# Designing a nanobody against a YhcH/YjgK/YiaL family protein

Target, a YhcH/YjgK/YiaL family protein from unclassified Bdellovibrionales: MIYDLQKNWSVYFDSPLWKEIGRFVSSLSADVEEGEHEIGRSGVIGRVSSNQTRSRSGAKPEAHNQFIDIQIVLTGEEIILCQPREFCRTSDPYVSERDVEFFYPDAGIPGVELRLVPGAFAIFYPQDAHTPLLMPRNQAELVKKIVIKVPVGAAI

Starting nanobody, numbered sequentially along the chain shown: QVQLVESGGGLVQAGGSLRLSCAASGFTVSSNDMHWYRQAPGKEREWVAAIYSNDDDTHYADSVKGRFTISRDNAKNTVYLQMNSLKPEDTAVYYCNVNIPGGRGLLINYWGQGTQVTVSS

A model of the two together, with the target as the first chain:
């Protein structure tokens, strides 16, 4: 799991693919069109959407096997919980066509709370169970965000 | 295929009540967070209420809190919005919504066709 400011992108990523993703990220604005965006030629897709934040109660962690998540807030704020996947207990078995597994929420499992604001980014690898779209201040808020999916096998 | 079909809208006098229904197919309502939104003419779509998958916990916009109740019937795969003490400002098209991971685990936003609610003074 990585959490940092977008201006620090080059601290983590040096390959041509990740540099190309970084240029795309640096070009984003709050008024970017919702829907799917293709990034480069390597099968990297981002989806821009607006979603309401939810309460933490009963929110399920999720993890992926085939893709790395890049999560970026364009407007608004959200909390994302991140816990080691191996500590989590599966509630919904992995579904390959959607690349997702869900887990029982458990506040007793150690982890981190990430506050996503415009200008920050988070990276979740397959070993990172994460619970997105949580309310920062116990108020439901509209969040416009992009989620970018990078194939695990495309790491250079 | 995912489908959401809203019903139960109509014309009602201020102070009255309506119950909206959202019949779902292609997924299980008990396993997903379900939402109601509304859109008044010339305004942005606004969020109204949610019922969460795990424990039927609910959350409401401040403008409807205490007047509206979201619920679900898992046997009918249907979500409801009970609207009480209706006001003219509640006049809108009401939409049911679910967000489900599609390919690559990216959330896909699904919407129904909407049902019109008109509150007269």

Every structure and binding outcome described here was computed from predicted interfaces; none has been measured.

## Glycine 102 in CDR3

The first candidate carried one mutation in CDR3, glycine 102 to asparagine, and was predicted to impair binding severely. In the starting design, Gly102 sat lightly against the target's Glu97 and Arg98. Asn102 stayed there and also came near Glu36 and Asp99, while the binder's Arg104 lost its packing against the target's Lys149. A likely reason is that the added side chain crowded a spot where glycine fitted. The starting design remained the incumbent.

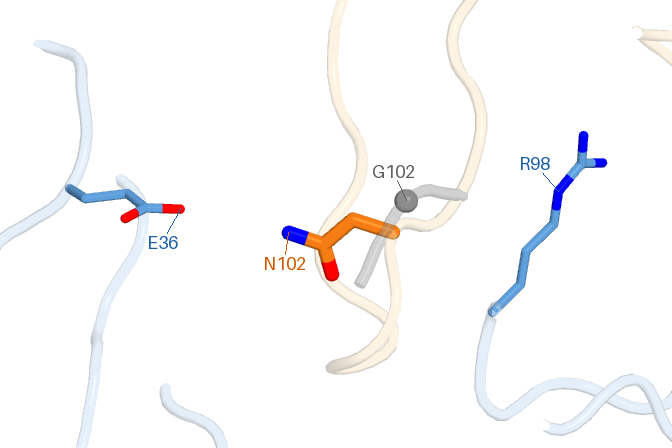
Glycine 102 to asparagine, near Glu36 and Arg98 of the target; the old side chain is gray, the new one orange and the target's residues blue. Throughout, dashed lines are the polar contacts of just the one model drawn; the text counts only contacts that most of the models share.

The next candidate changed the same residue, glycine 102 to serine. It too was predicted to impair binding, though less severely than asparagine had. Ser102 kept the light contact with Glu97 and Arg98, but the binder's Asn109, further along CDR3, lost its hydrogen bond to the target's Asn51. Serine is smaller than asparagine, which may explain the milder penalty. The incumbent stood.

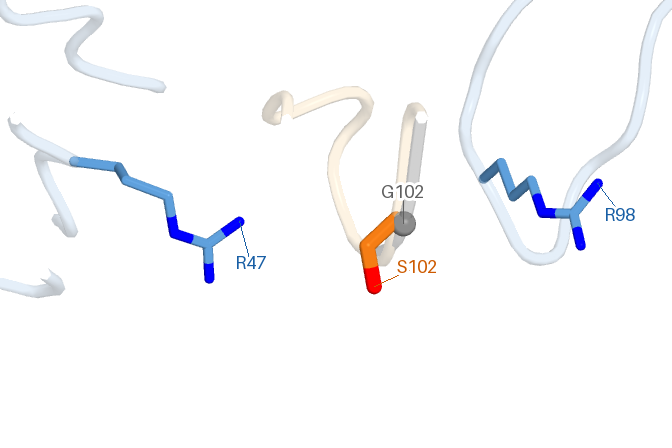
Glycine 102 to serine, with Arg47 and Arg98 of the target.

## CDR2 and CDR3 together

Four mutations were then combined: aspartate 57 to serine in CDR2, with glycine 102 to arginine, arginine 104 to tyrosine and leucine 107 to glutamate in CDR3. This candidate was predicted to impair binding severely, and the modelling gave no reliable placement on the target. In the incumbent, Arg104 bonded to the backbone of Gly43 and lay against Ile45, Phe67 and Lys149. Tyrosine lacks arginine's positive charge, which may have contributed, but no single mutation can be blamed. The incumbent was kept.

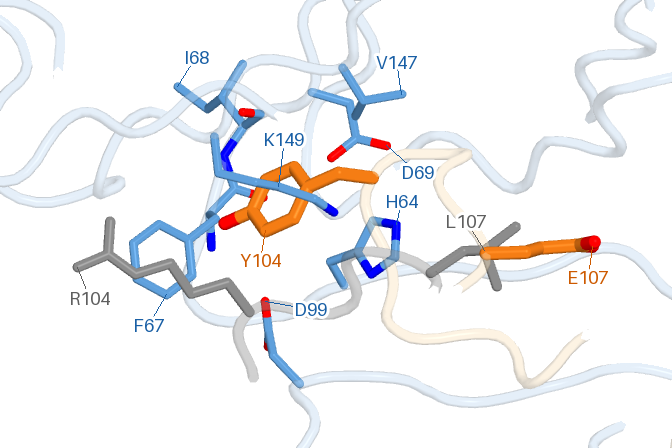
Arginine 104 to tyrosine and leucine 107 to glutamate, laid onto the earlier design's pose near Phe67, Asp69, Val147 and Lys149 of the target.

Another set of four joined tyrosine 52 to histidine and asparagine 54 to serine in CDR2 with glycine 102 to asparagine and asparagine 109 to histidine in CDR3. Binding was predicted to be impaired, despite several new contacts. His52 reached Ser55 as well as Arg54, Ser54 bonded to the backbone of Gly58, and His109 added a bond to the backbone of Ser50 while keeping the one to Asn51. Asn102 had been harmful alone and may have outweighed these gains, but the set does not separate the effects. The incumbent did not change.

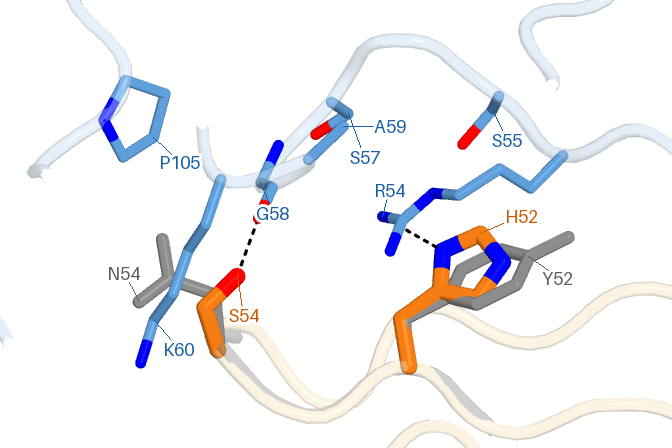
Tyrosine 52 to histidine and asparagine 54 to serine, near Arg54, Ser55, Ser57 and Gly58 of the target.

A single CDR2 mutation followed, histidine 59 to isoleucine, and predicted binding was essentially unchanged. Both side chains lay against the target's Met135. Each can offer nonpolar surface to methionine, which probably explains the tie. Histidine stayed in the incumbent.

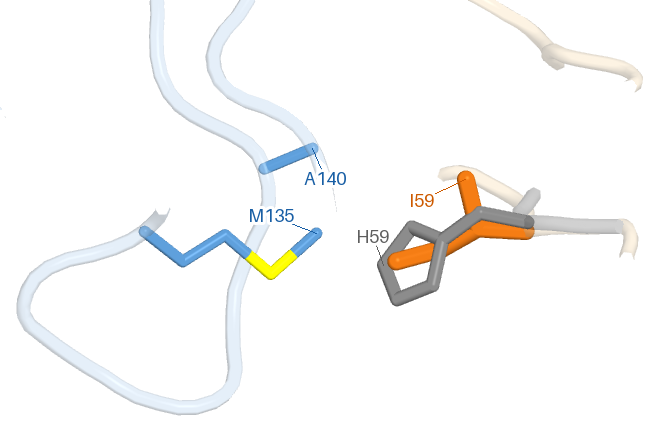
Histidine 59 to isoleucine, beside Met135 and Ala140 of the target.

Serine 53 to glutamine in CDR2 was next paired with leucine 106 to aspartate in CDR3. The pair was predicted to impair binding severely, again without a dependable pose. Ser53 had made only slight contact with the target's Lys60, whereas Leu106 lay against Arg47, Val147 and Lys149. Aspartate is short and charged, so it probably could not replace leucine's greasy contact, although glutamine 53 may have added to the damage. Neither mutation was carried forward.

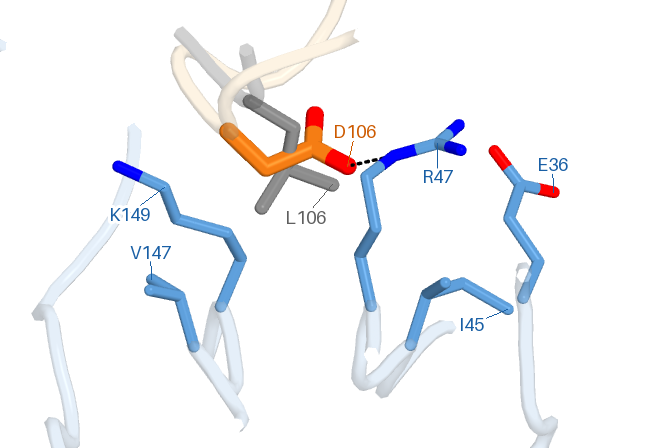
Leucine 106 to aspartate, near Ile45, Arg47, Val147 and Lys149 of the target.

## CDR1 and the flanks of CDR3

Two mutations came together here: asparagine 32 to tyrosine in CDR1 and leucine 107 to methionine in CDR3. The candidate was predicted to improve binding and became the incumbent. Asn32 had no lasting contact with the target, while Tyr32 came close to Arg98. Residue 107 gave up a backbone hydrogen bond to Arg47, and Met107 touched Arg47 and Glu62 lightly. Elsewhere, Tyr52 gained a bond to the backbone of Ser55. Tyrosine's larger aromatic surface may have helped beside Arg98, but the two mutations were not separated.

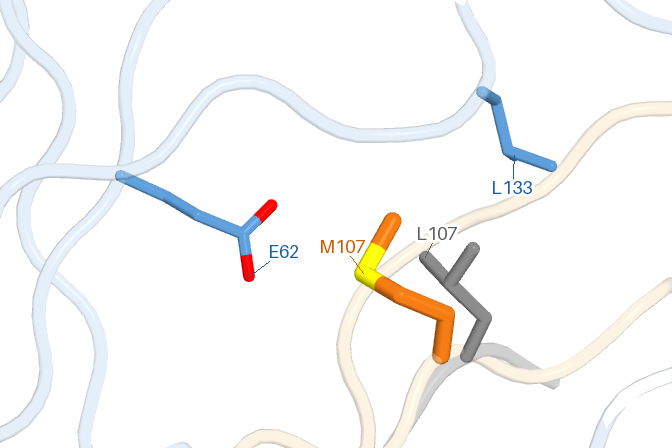
Leucine 107 to methionine, near Glu62 and Leu133 of the target.

At the start of CDR3, proline 101 to tryptophan was tried on this new incumbent and was predicted to impair binding severely. Pro101 had rested against the target's Arg98, Val100 and Phe102. Trp101 kept the last two and gained packing and a hydrogen bond with Glu62, but Arg104 lost its packing on Lys149 and Asn109 its bond to Asn51. Tryptophan's bulk probably disturbed the rest of the loop. Proline was retained.

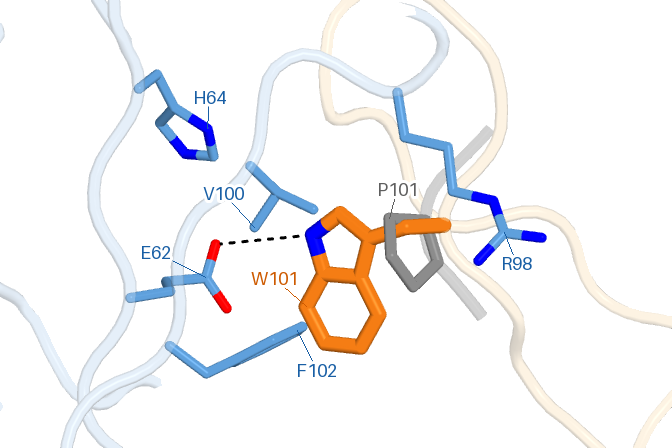
Proline 101 to tryptophan, near Glu62, Arg98, Val100 and Phe102 of the target.

Back in CDR1, serine 31 to asparagine left predicted binding about where it was. Neither side chain made a lasting contact with the target, so a small polar swap here had little to alter. The incumbent kept its serine.

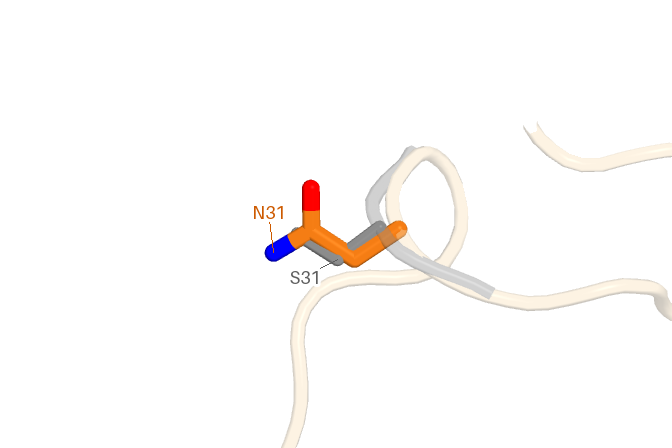
Serine 31 to asparagine, with no target residue close enough to be drawn.

## Tyrosine 52 and arginine 104

Tyrosine 52 to histidine, in CDR2, was now tested alone and was predicted to impair binding severely. Tyr52 had lain against the target's Arg54 and bonded to the backbone of Ser55. His52 packed against both residues but lost that bond, and a new one between the binder's Asp55 and the target's Ser57 did not compensate. Losing the polar link to Ser55 is a plausible cause. Tyrosine stayed.

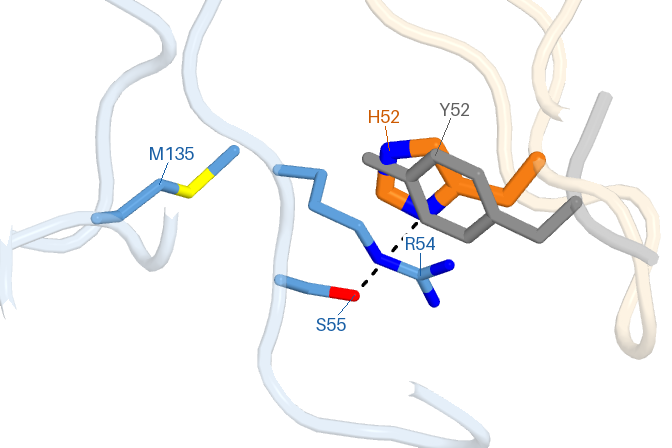
Tyrosine 52 to histidine, near Arg54, Ser55 and Met135 of the target.

In CDR3, arginine 104 to asparagine was also predicted to impair binding severely, and the nanobody settled in a different pose. Arg104 had packed against Ile45, Phe67 and Lys149. Asn104 instead bonded to His64, Lys149 and the backbone of Arg98. Asparagine is shorter and uncharged, so it probably could not hold arginine's place. The incumbent was unchanged.

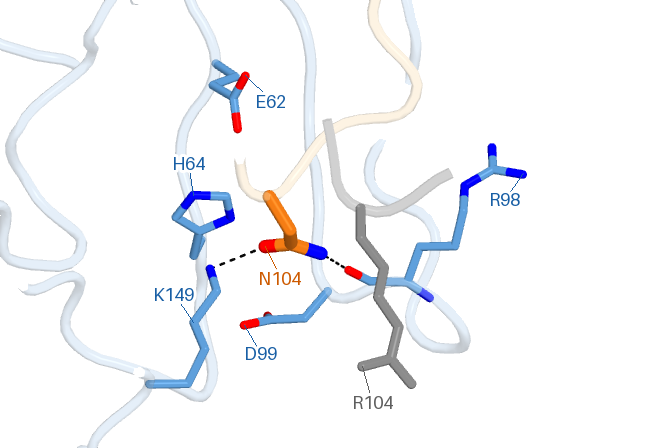
Arginine 104 to asparagine, with the old binder laid onto the new pose near Glu62, His64, Arg98 and Lys149 of the target.

The following candidate spanned all three loops: serine 31 to asparagine, tyrosine 52 to serine, aspartate 55 to tyrosine and glycine 103 to alanine. It was predicted to impair binding severely. Ser52 lost the contacts with Arg54 and Ser55, keeping only a faint touch on Ser57, while Tyr55 lay against Gly58. Serine is probably too small to do tyrosine's work at position 52. Asparagine 31 had been neutral alone, but the other three mutations remain entangled. None was kept.

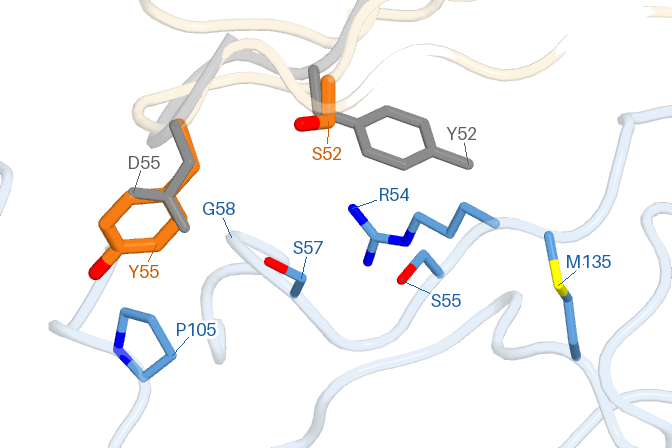
Tyrosine 52 to serine and aspartate 55 to tyrosine, near Arg54, Ser55, Ser57 and Gly58 of the target.

## Position 107 in CDR3

Methionine 107 to tyrosine was tested alone and was predicted to improve binding, so it joined the incumbent. Met107 had only brushed the target's Arg47 and Glu62. Tyr107 packed against Glu62 and formed a hydrogen bond with it, although Pro101 lost its packing on Arg98. Tyrosine's polar hydroxyl probably suits this acidic neighbor better than methionine's thioether.

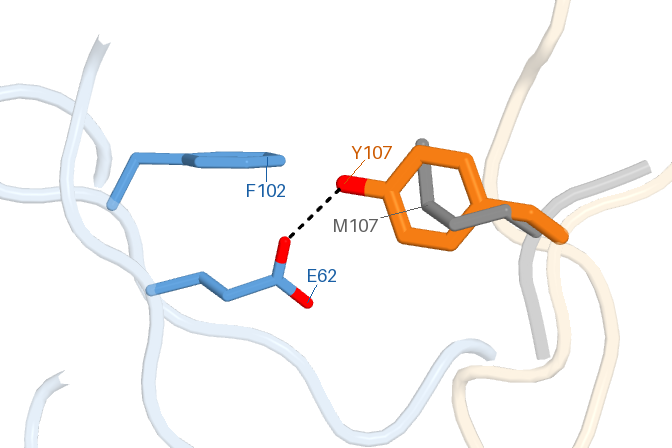
Methionine 107 to tyrosine, near Glu62 and Phe102 of the target.

## CDR2 opposite Arg54 and Ser55

Tyrosine 52 to glutamate, a single mutation in CDR2, left predicted binding essentially level. Glu52 formed a salt bridge with the target's Arg54 and bonded to both the side chain and the backbone of Ser55. The new charge pairing may simply have offset the loss of tyrosine's aromatic surface. The incumbent still carried tyrosine.

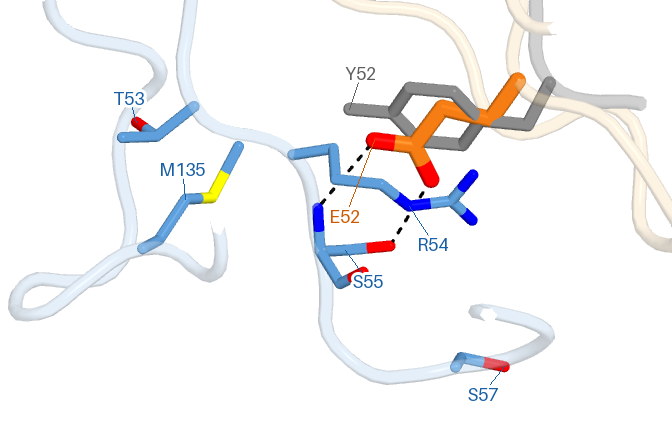
Tyrosine 52 to glutamate, near Arg54, Ser55 and Ser57 of the target.

The same mutation then returned with three others: tyrosine 52 to glutamate, serine 53 to alanine and asparagine 54 to glycine in CDR2, and glycine 103 to proline in CDR3. The candidate was predicted to improve binding and became the incumbent. Glu52 kept its links to Arg54 and Ser55, and the binder's Asp55 now bonded to and packed against Ser57. Gly54 gave up the bond Asn54 had made to the backbone of Gly58, and Arg104 lost contacts with Gly43 and Lys149. Since glutamate 52 alone had changed little, the gain depended on the other mutations or on the combination. Proline may have stiffened CDR3, but the contacts do not settle the cause.

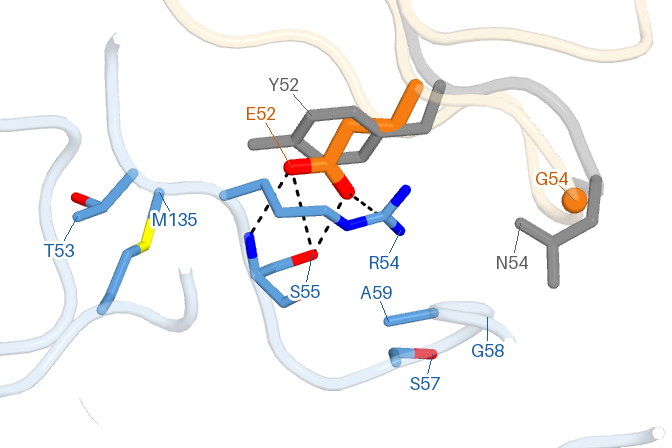
Tyrosine 52 to glutamate and asparagine 54 to glycine, near Arg54, Ser55, Ser57 and Gly58 of the target.

## The final nanobody and what the target wants

That last candidate was the best overall, with a large predicted improvement over the starting design: QVQLVESGGGLVQAGGSLRLSCAASGFTVSSYDMHWYRQAPGKEREWVAAIEAGDDDTHYADSVKGRFTISRDNAKNTVYLQMNSLKPEDTAVYYCNVNIPGPRGLYINYWGQGTQVTVSS

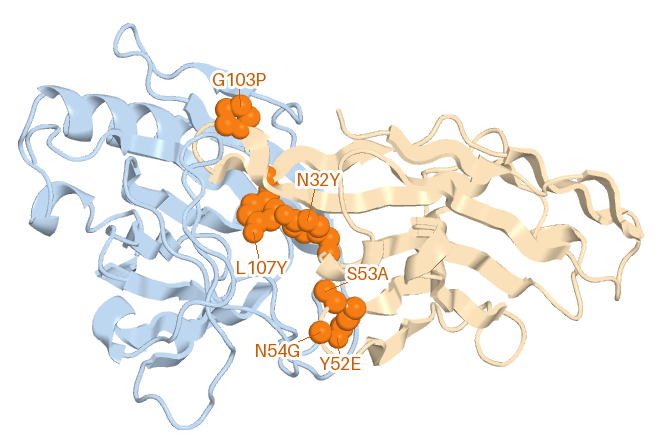
The whole final complex, with the target pale blue, the binder pale orange and the side chains that differ from the start shown as orange spheres.

The predictions favor a CDR3 that combines a long basic residue, a greasy one and a polar aromatic. Arginine at 104 reached Phe67, and both replacements accompanied severe losses, though only asparagine was tested alone. Leucine at 106 covered Ile45, Arg47, Val147 and Lys149; aspartate there is best avoided, with the caution that it was tried only alongside another mutation. Tyrosine at 107 suited Glu62 better than methionine did. Asparagine at 109 bonded to Asn51 in the final model.

Nearby, proline at 101 was favored over bulky tryptophan, and glycine at 102 over every side chain tried, although arginine was tested only within a set.

In CDR2, position 52 needs a side chain that can engage both Arg54 and Ser55. Tyrosine and glutamate were predicted to serve about equally, histidine was poor, and serine appeared only in a failed combination. Aspartate at 33 and 55 supplied polar partners for Arg54 and Ser57. Position 59 tolerated histidine or isoleucine against Met135, and position 31 mattered little. The benefits of tyrosine 32, alanine 53, glycine 54 and proline 103 remain tied to the combinations in which they arrived.